The target was MSHA biogenesis protein MshP from Vibrio rotiferianus.

Target sequence: MKLNWSNQDAVTREYLGSQAWFYAQSTTEWGLTELYPLGEVTPDISDNCTNNVNGMPPAINYGNCRLISLTCQNTNKRLDGESFFRIAALVECGSGANTVQRSQEVWVKE

Starting nanobody, numbered sequentially along the chain: DVQLQESGGGLVQAGGSLRLSCAASGSVSSIKIMGWWRQAPGKEREFVARIRSSGNIKLADSVKGRFTISIDSAENTLALQMNRLKPEDTAVYYCFAQSDRIYWGQGTQVTVSS

A model of the two together, with the target as the first chain:
């Protein structure tokens, strides 16, 4: 992995990176709550992934950051037909030369 | 890239109606979802409604039965019909769309007086 830091203050980028990571994690946790809503005994995980998580901006205050993308996909099938869902969030903080992005993903089994 | 432009906001008496529009331009064929969020003074942003390219619609509980979301695919325009407006609906309404990433409009002010 190669990073180009030529125009960035390393301390500022570490701070923004920590913020972006925090919000990316918060976003994936929100996605989990939408995948498995409280009170549903047998939730339709595939429907929740497609309709309630994928591409949905959650009710999260990102401060000086912004959600770039939130995806939910049925991404994996084993030979035995088991389904796995991937929630991925990409968050960006800062502006101009001090812009940092971080991602988080969570995998869940149906 | 997608550009979003809201219109239709304004001042209305409680019990009245407004219709917001959001015109999408740019790479519009890749849009998978469009919708509305709002932010009232001193409050966090609140989801209002969204429509997916499949036609699947979701409305926030606070607006069900009063608001209707639709899309005019010929004009690439998202609409939010707001009926029986309440002072609590006063907010800046933001259009959003997602394709490769999430895009936001600039917002349009809706003010509901009692």
């Amino acid at each position: 992995m190669k990073l180009n830091w030529s125009n960035q203050d390393a301390v500022t980028r570490e701070y923004l990176g920590s913020q972006a990571w925090f919000y990316a994690q918060s976003t994936t946790e929100w996605g989990l709550t939408e995948l498995y809503p409280l009170g549903e005994v047998t939730p339709d995980i595939s429907d929740n992934c497609t309709n309630n998580v994928n591409g949905m901006p959650p009710a999260i205050n990102y401060g000086n950051c912004r959600l770039i993308s939130l995806t939910c996909q049925n991404t994996n099938k084993r030979l035995d037909g088991e389904s796995f869902f991937r929630i991925a969030a990409l968050v960006e903080c800062g502006s101009g030369a001090n812009t940092v992005q971080r991602s988080q993903e969570v995998w869940v089994k149906e | 890239d997608v550009q979003l432009q809201e219109s239709g906001g304004g001042l209305v008496q409680a019990g009245g109606s407004l219709r917001l529009s959001c015109a999408a331009s740019g790479s519009v064929s890749s849009i998978k979802i469009m919708g509305w969020w709002r932010q009232a003074p001193g409050k966090e942003r609140e989801f209002v409604a969204r429509i997916r390219s499949s036609g699947n619609i979701k409305l926030a509980d606070s607006v069900k039965g009063r608001f209707t979301i639709s899309i005019d695919s010929a004009e690439n325009t998202l609409a939010l019909q707001m009926n029986r407006l309440k002072p609590e609906d006063t907010a800046v309404y933001y259009c959003f769309a997602q394709s490769d990433r999430i895009y936001w409009g600039q917002g349009t002010q809706v003010t509901v007086s009692s």

All structures here were predicted, and every verdict on binding was computed from their interfaces rather than measured.

The first candidate, D100R, was predicted to bind worse than the starting design, which served as the template. D100, in the binder's CDR3 loop, had only grazed target S69. Arginine reversed the charge and lengthened the side chain, but the complex could not be modelled reliably, leaving the cause open.

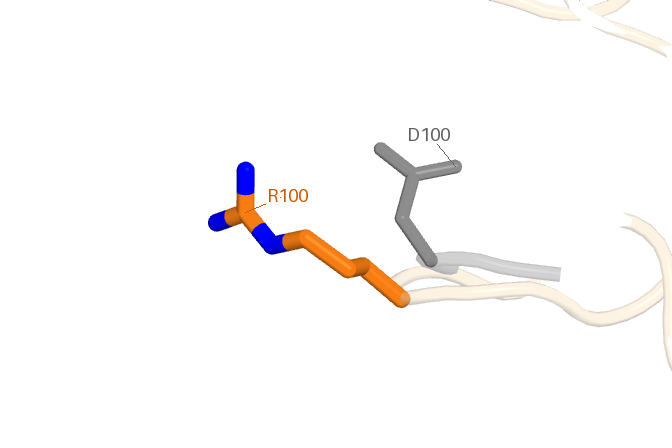
D100R, with the old side chain gray and the new one orange; target residues, blue in these close-ups, are too distant to be drawn here. Each close-up shows one of several predicted models, with close polar atoms joined by dashes; some don't hold up in repeat predictions, and the text doesn't count them.

R50H+F96Y+D100T was a much poorer predicted binder. In the template, R50 of CDR2 hydrogen-bonded to the backbone of target N51 and lay against target M56, while F96 of CDR3 rested on target P57. Histidine lacks arginine's reach, which may have mattered, although no dependable pose emerged to separate the three mutations.

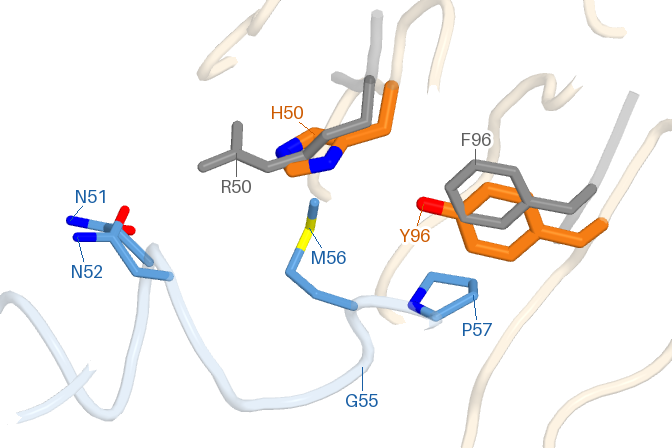
R50H and F96Y near target N51, N52, M56 and P57.

With R52G+Q98L+I102M, the nanobody was predicted to bind far more weakly, and its placement was uncertain. Binder R52, in CDR2, had hydrogen-bonded to the backbone of target T50, N51 and N54, which glycine has no side chain to do. In CDR3, Q98 had touched target G55, and I102 had packed against target P57 and L67 while pairing backbone to backbone with I68. Any of the changes could have contributed.

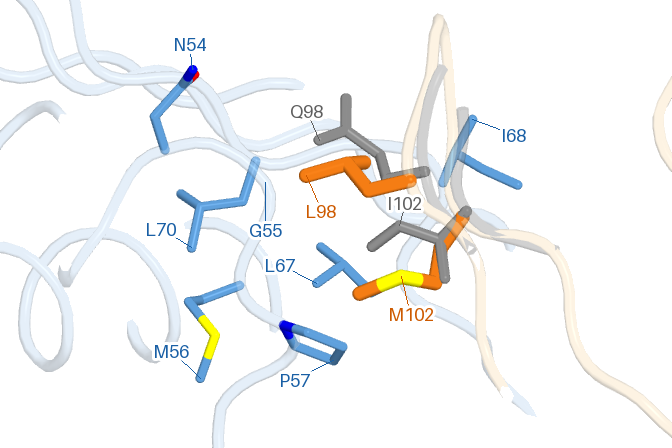
I102M and Q98L, laid onto the template's pose, near target G55, P57, L67 and I68.

R101I alone was predicted to bind much worse. This CDR3 arginine had leaned on target I68, seemingly a natural partner for a hydrophobic residue. Isoleucine branches close to the backbone and may have fitted the loop poorly, but no trustworthy pose was available to check this.

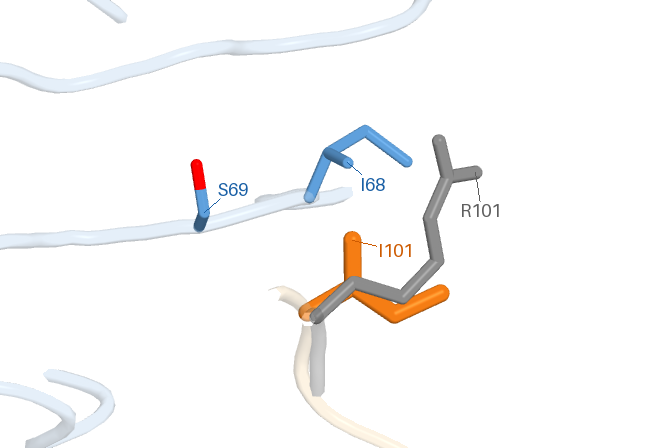
R101I, laid onto the template's pose, beside target I68 and S69.

R52F also made a far poorer predicted binder, with no settled position on the target. Arginine's guanidinium group can donate hydrogen bonds to several backbone carbonyls at once, whereas a phenyl ring donates none. This single mutation suggested that the binder relied on those bonds to target T50, N51 and N54, where a helix gives way to a loop.

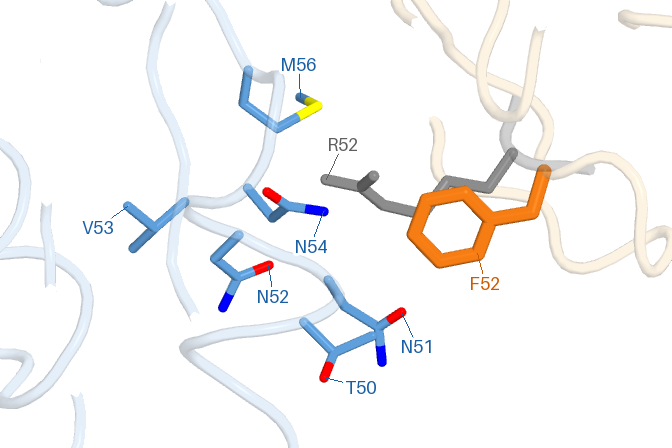
R52F beside target T50, N51 and N54.

N56Q+R101V+I102K was predicted to bind far more weakly. Binder N56, in CDR2, had only brushed target N51. The other mutations put another beta-branched residue by target I68 and a charge where I102 had met the nonpolar target P57 and L67. Both were plausible liabilities, though the model was too uncertain to confirm either.

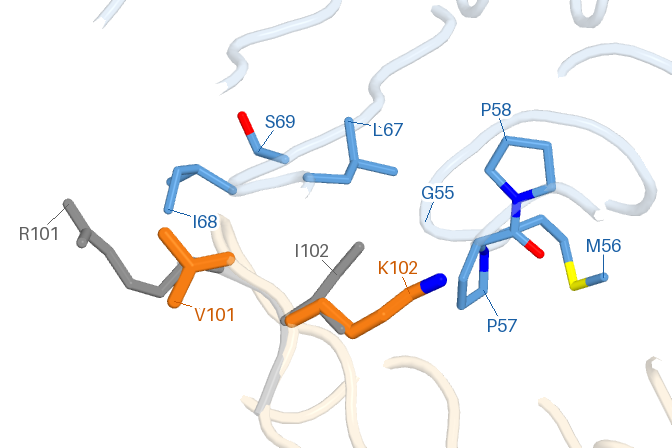
I102K and R101V, laid onto the template's pose, near target P57, L67 and I68.

The candidate I33V+R52L+R101L was predicted to bind worse and could not be placed with confidence. Binder I33, in CDR1, had lightly touched target G55 and M56, and R101 had contacted target I68. Losing the hydrogen-bonding group of R52 again offered a likely explanation, but the accompanying mutations prevented a firm assignment.

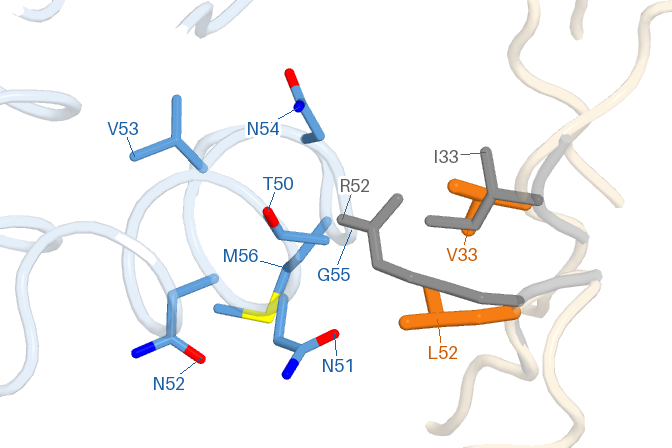
R52L and I33V near target T50, N51, N54, G55 and M56.

I102Y was predicted to bind far more tightly and became the template. Tyrosine kept isoleucine's packing against target P57 and L67, extended it to G55, M56 and I68, and hydrogen-bonded to the target backbone at G55, M56 and L70. A ring tipped with a hydroxyl apparently suited this spot between the target's loop and strand, where nonpolar surface lies beside backbone polar groups. The gain came despite losing the backbone pairing with target I68, the packing of binder R101 on that residue, and the contact of framework W37 with target P58.

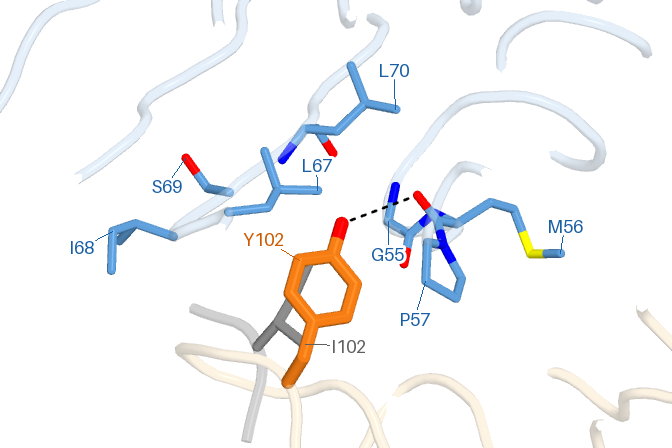
I102Y among target G55, M56, P57, L67, I68 and L70.

Against this new template, R50N+R52L+Y102L was a far poorer predicted binder. It removed both CDR2 arginines, which had bonded to the target backbone around N51, along with the tyrosine's hydroxyl. With so many polar anchors changed and no reliable pose, the result said little about leucine at binder position 102 by itself.

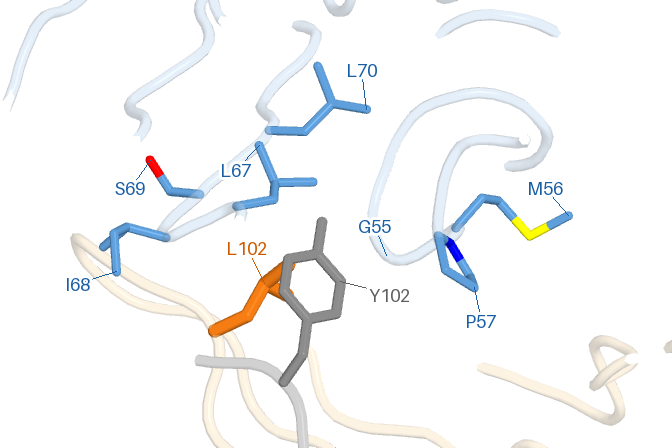
Y102L near target G55, P57, L67 and I68.

V28I+R52L+Y102A was predicted to bind much worse, without a convincing docking position. Binder V28, in CDR1, had made no consistent target contact. The likelier causes were the loss of R52's hydrogen bonds and an alanine too small to span the target's P57 and L67.

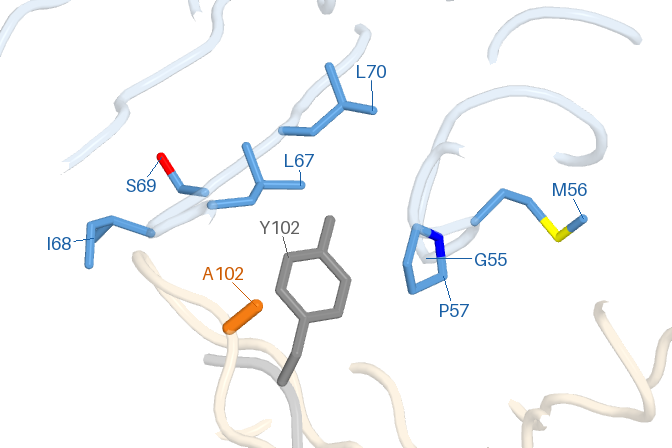
Y102A near target M56, P57, L67 and I68.

For K58D+D100Y+Y102I, predicted binding was far weaker and the pose unresolved. Binder K58, in CDR2, had hydrogen-bonded to target N52, and aspartate offered a shorter side chain of opposite charge. Binder D100 had only skimmed target I68. Restoring isoleucine undid the earlier favorable mutation, which probably accounted for part of the decline.

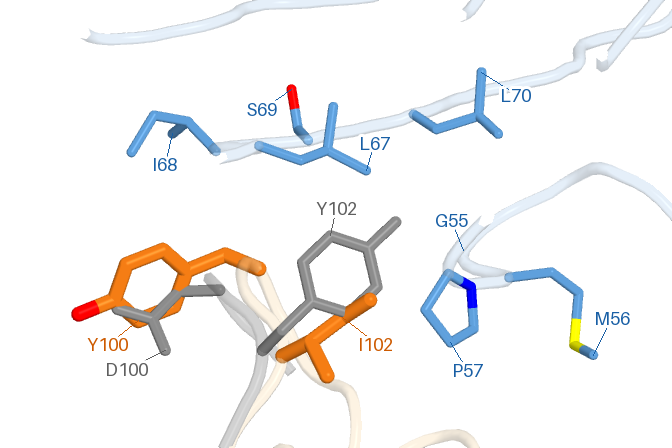
Y102I and D100Y, laid onto the template's pose, near target P57, L67, I68 and S69.

R50L+N56K+D100I was predicted to bind far worse even though it kept Y102. Leucine could not reproduce binder R50's hydrogen bond to target N51, and lysine added a charge where binder N56 had packed against that same residue. Disruption of this CDR2 patch was plausible, but the modelling gave no firm arrangement to inspect.

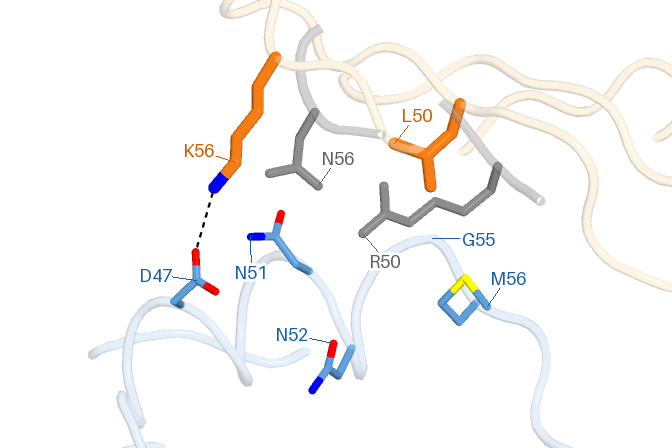
R50L and N56K near target D47, N51, N52 and M56.

I33Q+F96Y+Y102E yielded a much poorer predicted binder, again of uncertain placement. All three mutations raised polarity at binder positions that packed against the target's G55 to P57 loop. Glutamate looked especially unsuitable, since burying a charge near target P57 and L67 would be costly, though its effect was not isolated.

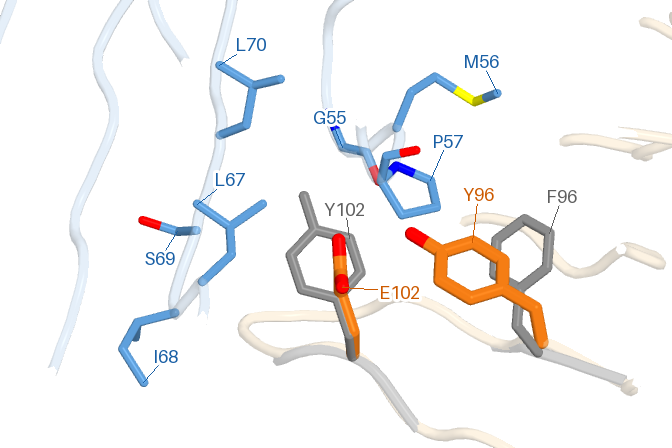
Y102E and F96Y, laid onto the template's pose, near target G55, M56, P57 and L67.

The single mutation K32D was predicted to bind far more weakly, and no credible pose was found. Binder K32, in CDR1, had no stable contact with the target, so the contacts did not explain this result.

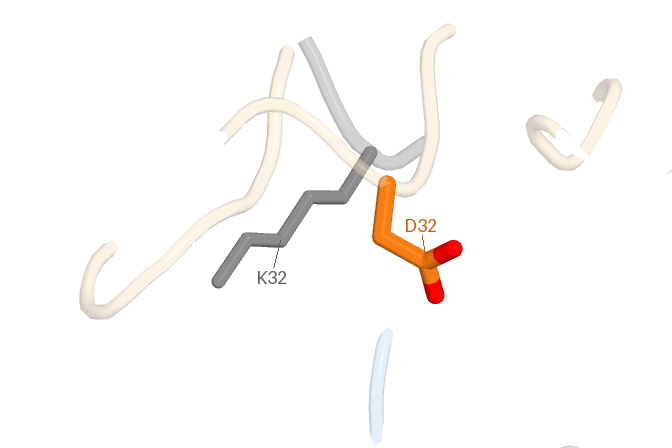
K32D, with no target residue close enough to be drawn.

R50S+F96Y+Y102I was predicted to bind worse. Binder S50 lacked arginine's bond to target N51 and scarcely reached M56, while binder Y96 still rested on target P57. Binder I102 lay along target L67, I68 and S69 and regained the backbone pairing, but gave up tyrosine's contacts with the loop. Elsewhere, binder I33 packed on target M56, R101 returned to target I68, and Q98 bonded to the backbone of target L70. These additions evidently did not offset the losses.

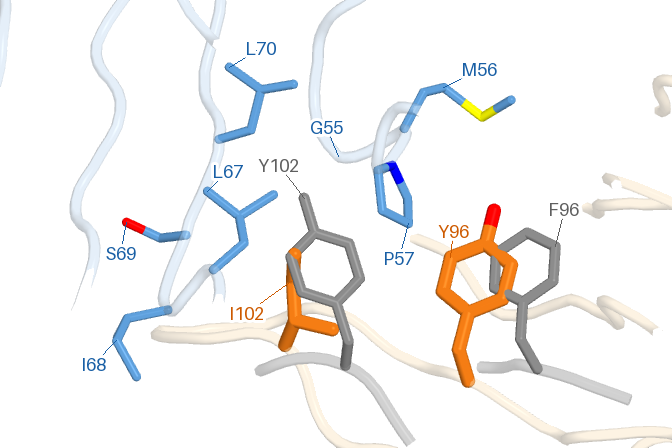
Y102I and F96Y near target P57, L67, I68 and S69.

N56S was a far poorer predicted binder. The binder's asparagine had packed against target N51, whereas the smaller serine hardly touched it, and binder K58 gained packing against target N52. Side-chain size may therefore have mattered here, although so modest a contact change did not fully explain so large a drop.

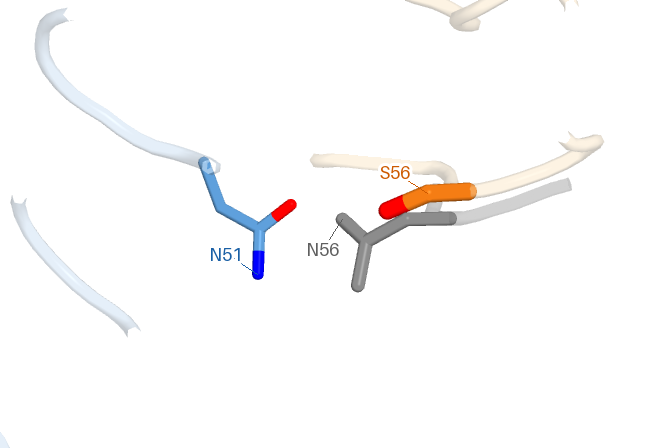
N56S beside target N51.

K32D+R101L+Y102L was predicted to bind better and replaced the template. Binder L101 packed against target I68, which arginine had been merely grazing. L102 gave up tyrosine's hydrogen bonds but covered target P57 and L67 and restored the backbone pairing with I68. D32 made only slight contact with target N54. Binder Q98 gained a bond to the backbone of target L70, I33 gained packing on target M56, and W37 shifted from target P57 to P58. Binder R50 lost its packing on target M56, and K58 its bond to target N52.

A closer fit of CDR3 along the target strand was a reasonable interpretation, but no mutation could take sole credit. Each had appeared in a poorer candidate, K32D on its own, so their effects seemed to depend on context.

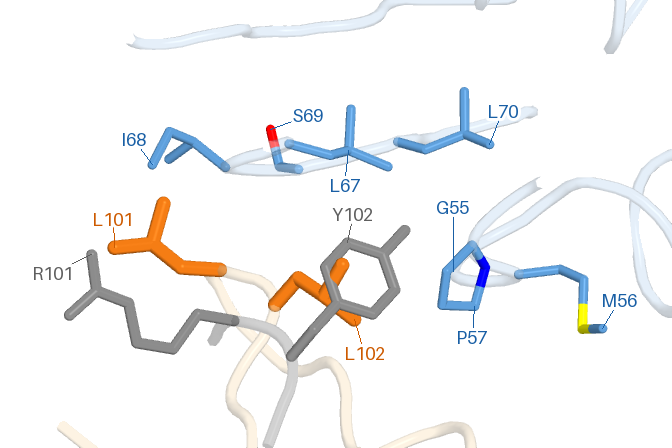
Y102L and R101L near target P57, L67, I68 and S69.

R50H+R52Y+Q98Y was predicted to bind much worse than this template, with no dependable pose. Binder R50 had been bonding to target N51 and N52, R52 to the backbone of target T50, N51 and N54, and Q98 to the backbone of target L70 while packing on G55 and S69. Rigid rings probably could not reproduce the reach and bonding geometry of these flexible polar side chains.

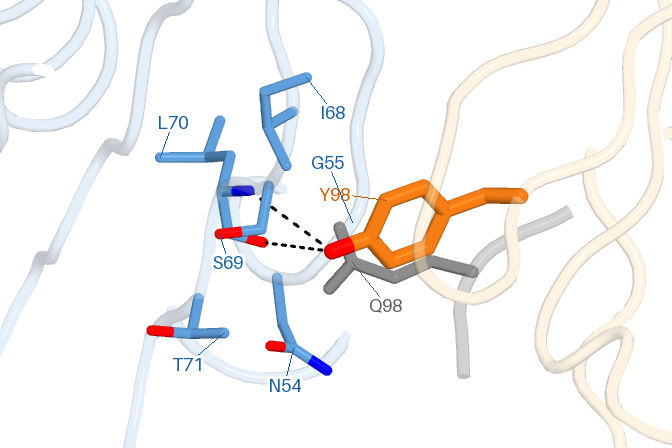
Q98Y near target G55, S69 and L70.

The best design overall thus carried K32D+R101L+I102L relative to the start, with position 102 having passed through tyrosine. It was predicted to bind far more tightly than the starting nanobody, and its modelled interface was moderately confident.

Final sequence: DVQLQESGGGLVQAGGSLRLSCAASGSVSSIDIMGWWRQAPGKEREFVARIRSSGNIKLADSVKGRFTISIDSAENTLALQMNRLKPEDTAVYYCFAQSDLLYWGQGTQVTVSS

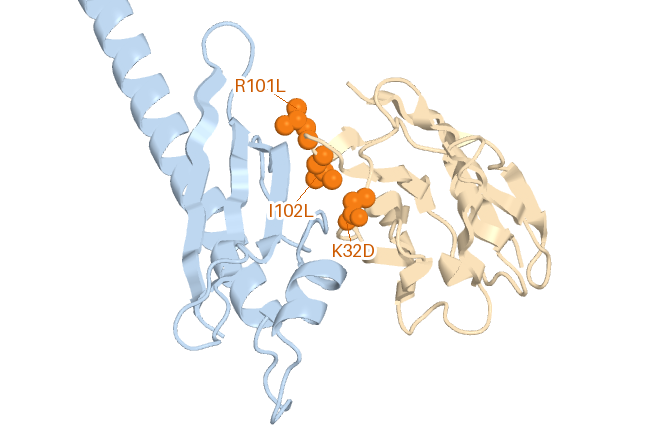
The final complex, with the target pale blue, the binder pale orange and the side chains that differ from the start shown as orange spheres.

The predictions favored a binder that engaged three neighboring parts of MshP. At the target's helix end, T50 to N54, they favored long hydrogen-bond donors, namely binder R50 and R52, with asparagine at binder position 56 packing against target N51. Over the target's G55 to A59 loop, the models kept nonpolar and aromatic packing from binder I33, W37, F47, F96 and W104. Along the target's L67 to L70 strand, they favored glutamine at binder position 98 bonding to the backbone, and leucines at 101 and 102 in combination with D32. Tyrosine at 102 was a good alternative to the original isoleucine, bridging loop and strand.

The changes to avoid, on these predictions, were replacing R52, shrinking N56, installing isoleucine at 101, and adding K32D alone to the tyrosine design. Replacing R50 or D100, or putting a charged or tiny residue at 102, also accompanied weaker predicted binding, though most of that evidence came from combined mutations.